# Substitutions in a minibinder against a Polynucleobacter Smr/MutS family protein

The target was an Smr/MutS family protein from Polynucleobacter.

Target sequence: MPKEKTYLCLCLDCGGQRQLIGNCRLCDSAQTPEAITETLIFNMELGYPTIEEAIDKFESYLDAAYDAGFKSMVVIHGYGSSGSGGGIKQTMRRHLEGNYYLPKVGSYYFGEDLKVGNEAFEELLKARSSIKKNQSHFLGNAGTSVLLLG

Starting binder: QEARRRIYEFLRGRRMNPEDQLLGSLLNILDIEEEIRELERELRRNPEEAERLEREIRFARRDLRRARELAQSMADSIGVRVVLAPV

The two are predicted to dock like this:
């Protein structure tokens, strides 16, 4: 069976399920939606963006996810076989290490540091136990970073 | 730079400390400055990629300005004096 599309948010005006970004497509509400799951998976490489485009889109989604009440983000930035030599990953991680997103991003983890049985992964699960169901995206994966919102 | 990499790894275990957050922000400035130098070298070696490389250099220079403003703002908030060379 083909997988069905799953919406991540609820419109607070009409109660319909909706996408995170933009106005509600059912009632045109401009009100910030409410997250109905705790973790947003975000792929920075989708659509083959430039580094600037990927960062701009990520920052828009971070702000929206924070406002909607998401508790974490799994950011897929890749590790680059492209001509940029992994520039999206490099820039994303530089921003995290440079504290660009405080206070919205309280803690962050690099996917390759998250392994079953290690201290970093245990710390992550203690802080956000529900993220375990997304672990196939980030466990041991140098193309990802995990962000704790708030 | 391996020394900076080790400092970043240490800071991840201390990231909620405002002084350590500031140190990470200051190291980020150095990383961006080195990236700009590398892009400029790449542009000289690969003029056929000038459109892409010049775009990346412009982004990195704006990123440097943003990084310097963030570091200064963090230093001000905790009462630490930081002197950043003009760029």
């Amino acid at each position: 069976m083909p997988k069905e599309k799953t919406y991540l948010c609820l419109c607070l005006d009409c109660g319909g399920q909706r996408q995170l970004i933009g106005n509600c497509r059912l009632c045109d509400s401009a009100q910030t939606p409410e997250a109905i799951t705790e973790t947003l998976i975000f792929n920075m490489e989708l659509g083959y963006p430039t580094i600037e485009e990927a960062i701009d889109k990520f920052e828009s989604y971070l702000d929206a996810a924070y406002d909607a009440g998401f508790k974490s983000m799994v950011v897929i930035h890749g590790y680059g076989s492209s001509g940029s030599g992994g520039g999206i990953k490099q820039t994303m991680r530089r921003h995290l290490e440079g504290n660009y997103y405080l206070p919205k991003v309280g803690s962050y983890y690099f996917g390759e540091d998250l392994k079953v049985g290690n201290e970093a992964f245990e710390e992550l699960l203690k802080a956000r136990s529900s993220i375990k169901k997304n672990q196939s995206h980030f466990l041991g994966n140098a193309g990802t970073s995990v962000l704790l919102l708030g | 730079q391996e020394a900076r990499r080790r400092i970043y790894e240490f800071l991840r275990g201390r990231r909620m400390n405002p002084e350590d957050q500031l140190l990470g922000s200051l190291l980020n400035i150095l990383d961006i400055e080195e990236e700009i130098r590398e892009l400029e070298r790449e542009l000289r070696r690969n003029p056929e990629e000038a459109e892409r490389l010049e775009r990346e250099i412009r982004f990195a220079r704006r990123d440097l300005r943003r990084a310097r403003e963030l570091a200064q703002s963090m230093a001000d908030s905790i009462g630490v004096r930081v002197v950043l060379a003009p760029v």

Every structure and every effect on binding described here was predicted by a computer model, not measured.

## Step 1: Glu56 to Phe and Phe59 to Leu

Changing the binder's Glu56 to Phe and Phe59 to Leu, both in helix 3, brought a large predicted loss. Phe59 had rested against the target's Ile51, Glu52, Ile55 and Thr91, while Glu56 had grazed Ile51. Neither replacement held a steady contact, and binder Asn28 lost its hydrogen bond to target Tyr100. Leucine may have been too small for this largely hydrophobic patch. The starting design remained the parent, the design on which the next step was built.

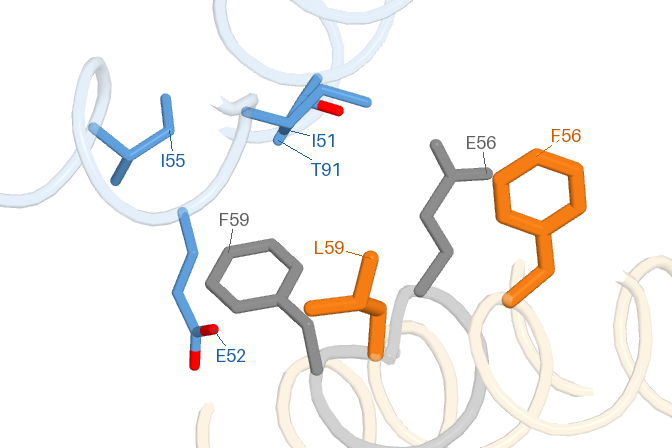
Phe59 to Leu and Glu56 to Phe, with old side chains in gray, new ones in orange, and target Ile51, Glu52, Ile55 and Thr91 in blue. Only one of the repeated predictions is pictured each time, with dashes for its possible hydrogen bonds; the discussion ignores those that don't recur across predictions.

## Step 2: Arg15 to Leu and Gln21 to Arg

Arg15 to Leu in a loop and Gln21 to Arg in helix 2 left the prediction about level. Leu15 settled against target Leu102 and Tyr108, where arginine had only skimmed the surface. Arg21 kept a backbone hydrogen bond to target Asn99 but stopped packing against it, and binder Arg5 lost its salt bridge to target Glu97. These effects may have cancelled, and the parent stayed.

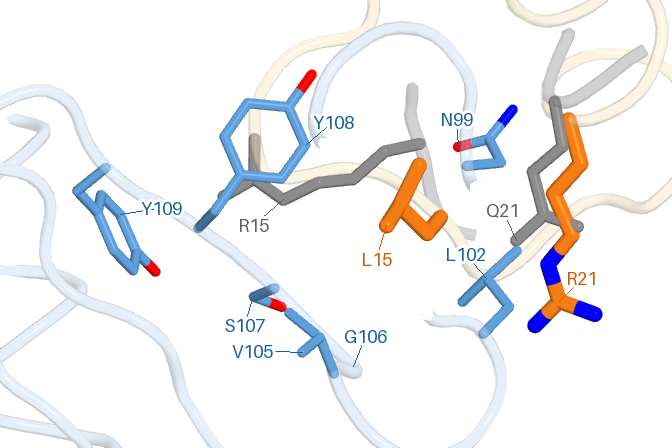
Arg15 to Leu and Gln21 to Arg near target Asn99, Leu102 and Tyr108.

## Step 3: Gln21 to His and Glu56 to Asp

With Gln21 to His and Glu56 to Asp, the design came out ahead in the prediction and became the parent. His21 made the same contacts with target Asn99 and Leu102 as glutamine had, and Asp56 still only brushed target Ile51. The one addition lay elsewhere, between binder Met74 and target Asn99. The contacts do not reveal which substitution helped.

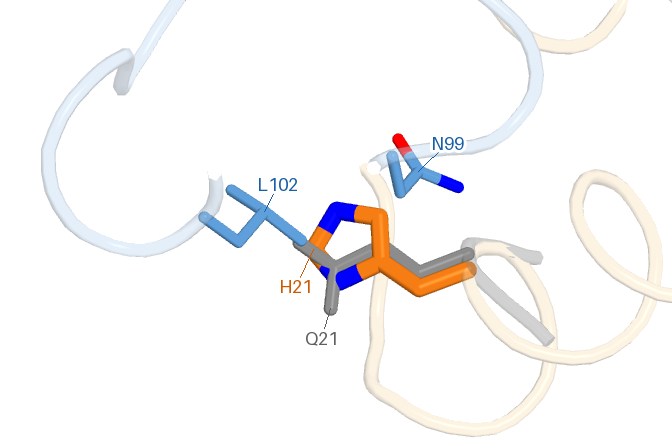
Gln21 to His beside target Asn99 and Leu102.

## Step 4: Arg58 to Ala

Arg58 to Ala, in helix 3, made essentially no predicted difference and was not kept. Neither residue steadily touched the target, so the long, charged side chain appeared dispensable. Binder Arg55 slipped off target Thr50 at no evident cost.

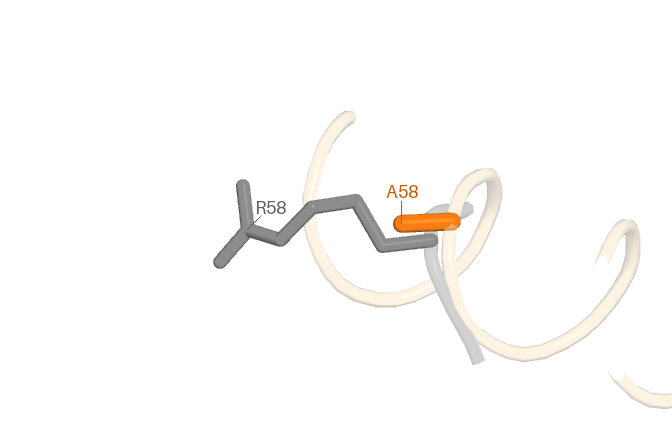
Arg58 to Ala, with no target residue near enough to draw.

## Step 5: Ala60 to Asn

A predicted gain followed from Ala60 to Asn, in helix 3. Alanine had made no steady contact, whereas asparagine hydrogen-bonded to target Arg94. An amide oxygen is a good acceptor for arginine, and the new bond apparently outweighed two contacts that Arg94 gave up: packing with binder Asn28 and a salt bridge with binder Glu35. Asn60 was carried forward.

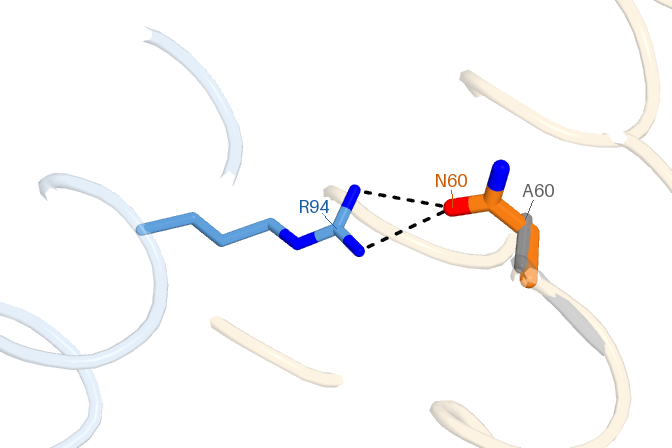
Ala60 to Asn beside target Arg94.

## Step 6: Arg12 to Thr and Asp63 to Met

Pairing Arg12 to Thr in helix 1 with Asp63 to Met in helix 3 put the design far behind in the prediction. Arg12 had formed a salt bridge with target Glu97 and lain against Tyr108 and Phe110. Asp63 had paired with target Arg94 and hydrogen-bonded to His95 and Tyr100. The variant could not be placed reliably, so its contacts are unknown. Methionine lacks aspartate's charge and threonine lacks arginine's reach, so either could have been responsible.

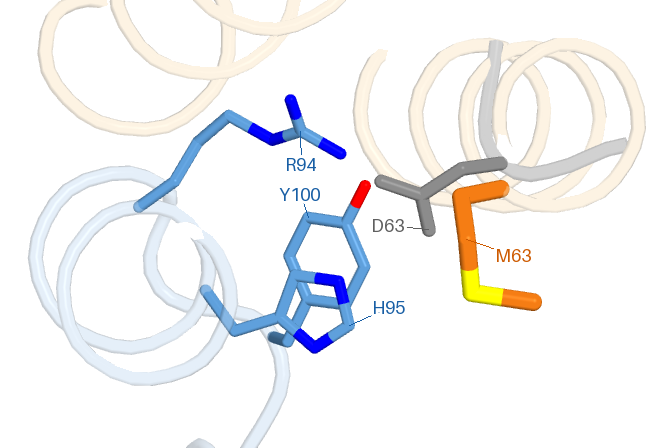
Asp63 to Met, laid onto the parent's pose, with target Arg94, His95 and Tyr100.

## Step 7: Arg55 to Asn and Asp63 to Thr

Arg55 to Asn and Asp63 to Thr, both in helix 3, produced a large predicted loss. Asn55 gave up arginine's contact with target Thr50. Thr63 still touched target Tyr100 but made neither aspartate's salt bridge nor its hydrogen bonds. Target Arg94 also changed partners, losing binder Ile32 and Asn60 while gaining Asn28 and Glu35. A neutral, branched side chain probably could not sustain the polar network, though Asn55 may have contributed.

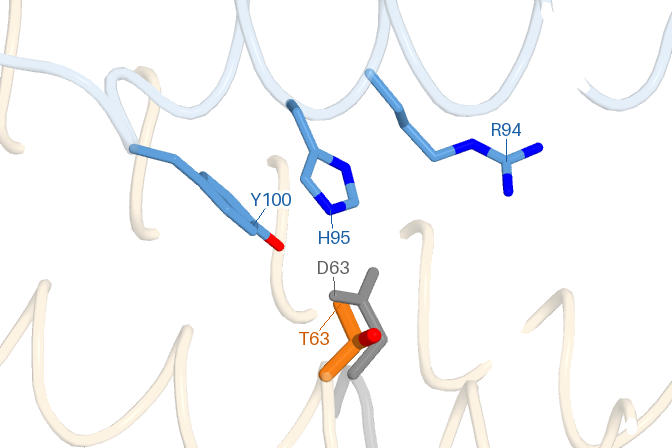
Asp63 to Thr among target Arg94, His95 and Tyr100.

## Step 8: His21 to Asp and Phe59 to Tyr

The variant carrying His21 to Asp and Phe59 to Tyr fell far behind in the prediction. Its position on the target was uncertain. In the parent, His21 had lain against target Asn99 and Leu102, and Phe59 against Ile51, Glu52 and Thr91. A charge beside leucine could be unfavorable, as could an extra hydroxyl where the ring had fitted.

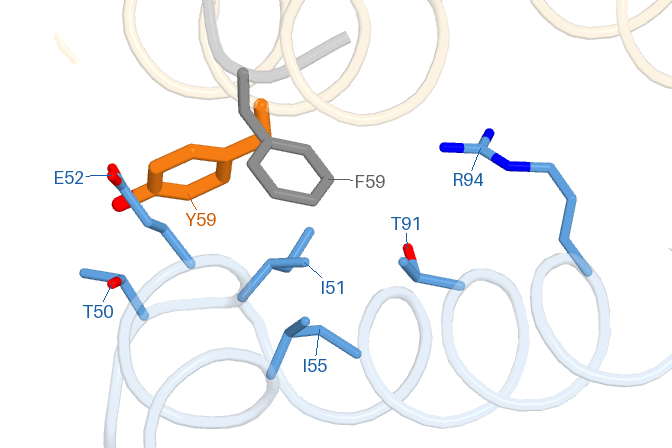
Phe59 to Tyr, laid onto the parent's pose, near target Ile51, Glu52, Ile55 and Thr91.

## Step 9: Asp56 to Gly and Asp63 to Ser

Asp56 to Gly with Asp63 to Ser gave a large predicted loss. No dependable arrangement of the complex emerged. Serine was probably too short, and lacked the charge, to replace Asp63 among target Arg94, His95 and Tyr100. Binder Asp56 had hardly met the target, but flexible glycine could have loosened helix 3.

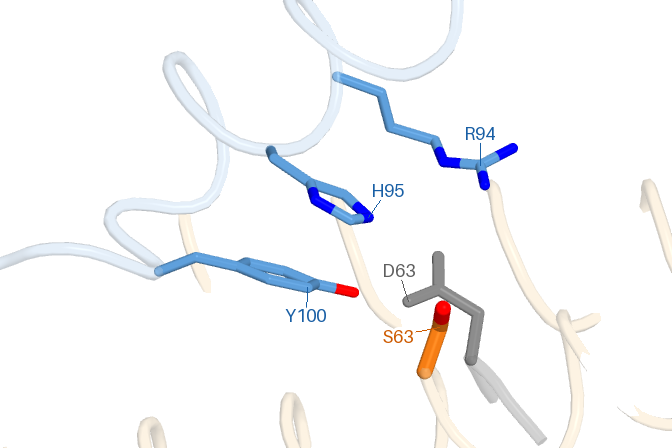
Asp63 to Ser with target Arg94, His95 and Tyr100.

## Step 10: Arg62 to Leu and Ala67 to Glu

Two helix 3 substitutions, Arg62 to Leu and Ala67 to Glu, together came out far behind in the prediction. The binder's placement was unreliable, leaving only the old contacts as clues. Leucine could not reproduce Arg62's salt bridge to target Glu52, and glutamate introduced bulk and charge where a small alanine had nestled against target Tyr100.

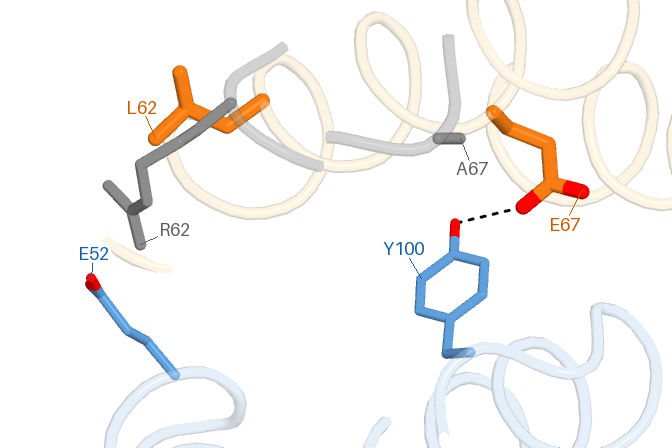
Ala67 to Glu and Arg62 to Leu near target Glu52 and Tyr100.

## Step 11: Arg66 to Trp and Leu70 to Lys

Further along helix 3, Arg66 to Trp and Leu70 to Lys caused a large predicted loss. Arg66 had paired with target Glu59 and leaned on Tyr100, but tryptophan lost the salt bridge and scarcely reached the ring. Lys70 retained leucine's contact with Tyr100 and added a hydrogen bond to the backbone of target Leu102. That bond and other new contacts, including a salt bridge from binder Arg62 to the target's Asp56, apparently could not compensate.

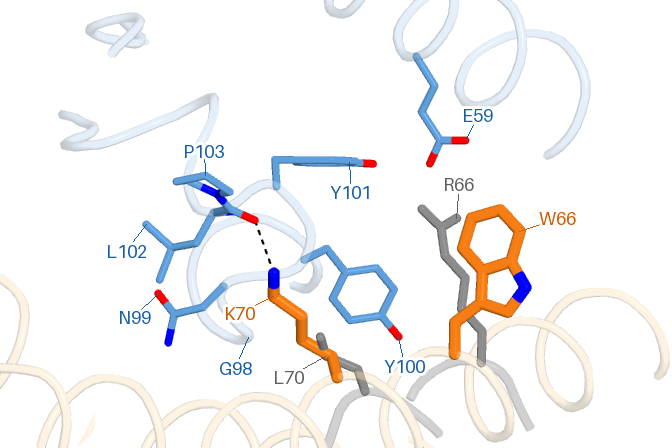
Leu70 to Lys and Arg66 to Trp around target Glu59, Tyr100 and Leu102.

## Step 12: Arg12 to Ala and Met74 to Glu

Arg12 to Ala and Met74 to Glu left the design far behind the parent in the prediction. Ala12 still met target Tyr108 but lost Phe110 and the salt bridge to Glu97. In helix 3, Glu74 only grazed target Asn99, against which methionine had packed. Both substitutions thinned the interface, so both may have mattered.

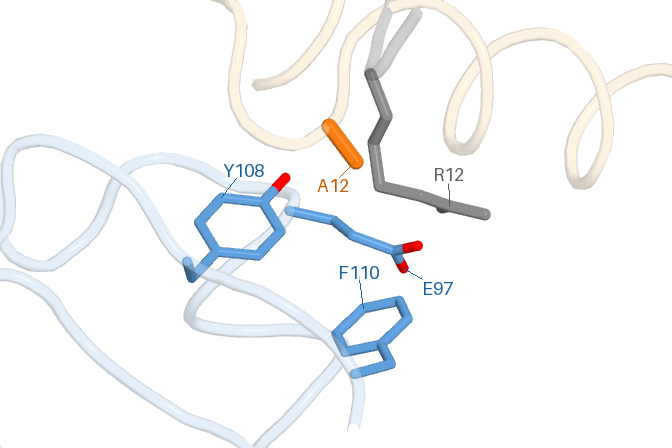
Arg12 to Ala beside target Glu97, Tyr108 and Phe110.

## Step 13: Asp56 to Glu and Asp63 to Asn

A large predicted loss came with Asp56 to Glu and Asp63 to Asn. The modelled complex was too uncertain to read contacts from. Glu56 merely restored the starting residue, which casts more suspicion on Asn63. Asparagine resembles aspartate in shape but is neutral, suggesting that the negative charge facing target Arg94 mattered.

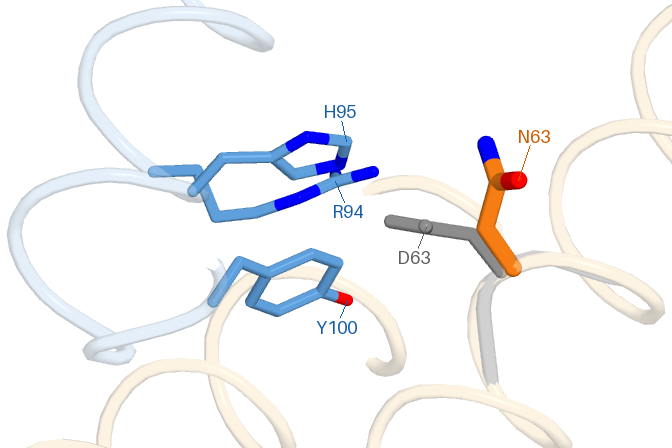
Asp63 to Asn, laid onto the parent's pose, with target Arg94, His95 and Tyr100.

## Step 14: Asn17 to Gly and Ser25 to Leu

The prediction was about unchanged by Asn17 to Gly in a loop and Ser25 to Leu in helix 2. Position 17 had no steady contact either way. Leu25 traded serine's hydrogen bond to the backbone of target Gly98 for packing against Gly98 and Tyr100. Binder Ala67 lost touch with Tyr100, while binder Asn28 gained contacts with target Arg94. The exchange seemed roughly even, and the step 5 design remained the parent.

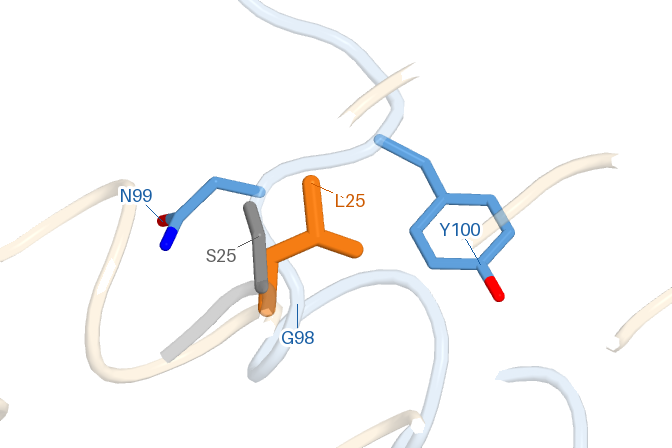
Ser25 to Leu near target Gly98, Asn99 and Tyr100.

## Step 15: Glu38 to Arg and Ala67 to Val

Glu38 to Arg in helix 2 and Ala67 to Val came out ahead in the prediction, and both entered the parent. Position 38 made no steady target contact before or after. Val67 sat against target Tyr100 as alanine had, and binder Asn28 gained packing with target Arg94 and a hydrogen bond to its backbone. Valine may have filled the space beside the ring better, but its effect cannot be separated from the charge reversal at 38.

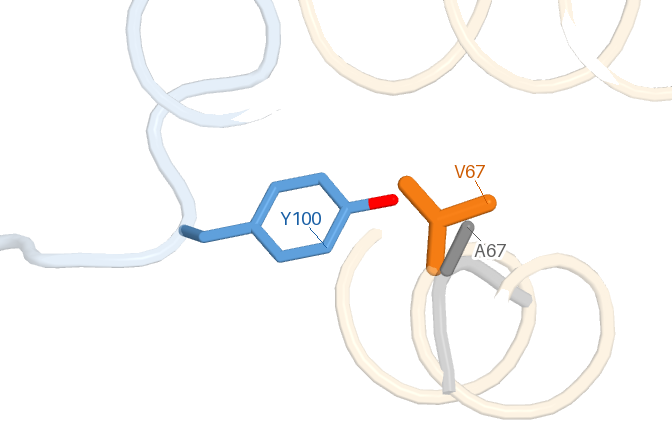
Ala67 to Val beside target Tyr100.

## Step 16: Val67 to Leu

On its own, Val67 to Leu gave a predicted loss, so valine stayed. Leucine still touched target Tyr100, but binder Asn28 lost its hydrogen bond to that tyrosine. The longer side chain may have crowded the ring and disturbed its other partners.

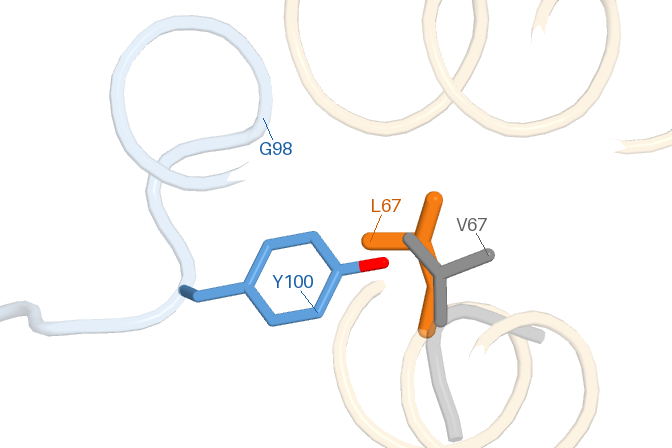
Val67 to Leu near target Gly98 and Tyr100.

## Step 17: Arg5 to Lys and Tyr8 to Ala

In helix 1, Arg5 to Lys and Tyr8 to Ala sent the design far behind in the prediction. Arg5 had formed a salt bridge with target Glu97, and Tyr8 had rested against the same residue. Neither replacement held a contact, and binder Asn28's hydrogen bond to target Tyr100 disappeared. Lysine's positive charge apparently did not suffice, at least without the neighboring ring.

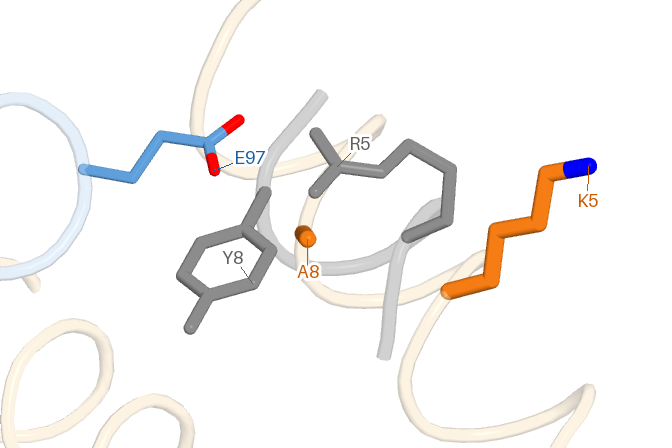
Arg5 to Lys and Tyr8 to Ala beside target Glu97.

## The resulting design

The best design was the one from step 15, carrying Gln21 to His, Glu38 to Arg, Glu56 to Asp, Ala60 to Asn and Ala67 to Val. It came out far ahead of the start in the prediction, with a confidently modelled interface.

Final binder: QEARRRIYEFLRGRRMNPEDHLLGSLLNILDIEEEIRRLERELRRNPEEAERLERDIRFNRRDLRRVRELAQSMADSIGVRVVLAPV

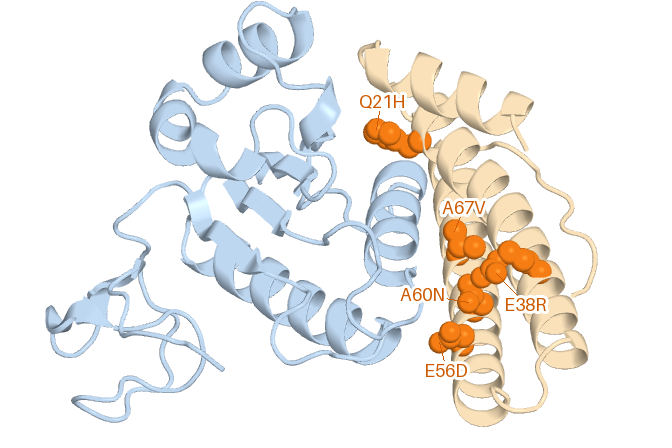
The whole final complex, with the target in pale blue, the binder in pale orange and side chains that differ from the start as orange spheres.

## What this target wants from a binder

The predictions favor a polar network around target Arg94, His95 and Tyr100. On the binder, that means aspartate at 63, supported by hydrogen-bonding asparagines at 28 and 60. Asn60 was the only substitution to give a predicted gain alone. Every variant that replaced Asp63 with a neutral residue fell far behind, although each carried a second substitution.

Around that network, they favor nonpolar side chains of fitting size: phenylalanine at 59 against target Ile51 and Thr91, valine at 67 and leucine at 70 against Tyr100, and methionine at 74 joining His21 against Asn99. Binder arginines meet the target's acids, with Arg5 and Arg12 at Glu97 alongside Tyr8, Arg62 at Glu52, and Arg66 at Glu59. Binder position 58 tolerated alanine, and 25 appeared to accept serine or leucine.

The predictions argue against enlarging Val67 to leucine. Less certainly, because the evidence comes from paired substitutions, they also argue against neutralizing Asp63, replacing Phe59, removing Tyr8 or the salt-bridging arginines, and putting charges at 67, 70 or 74.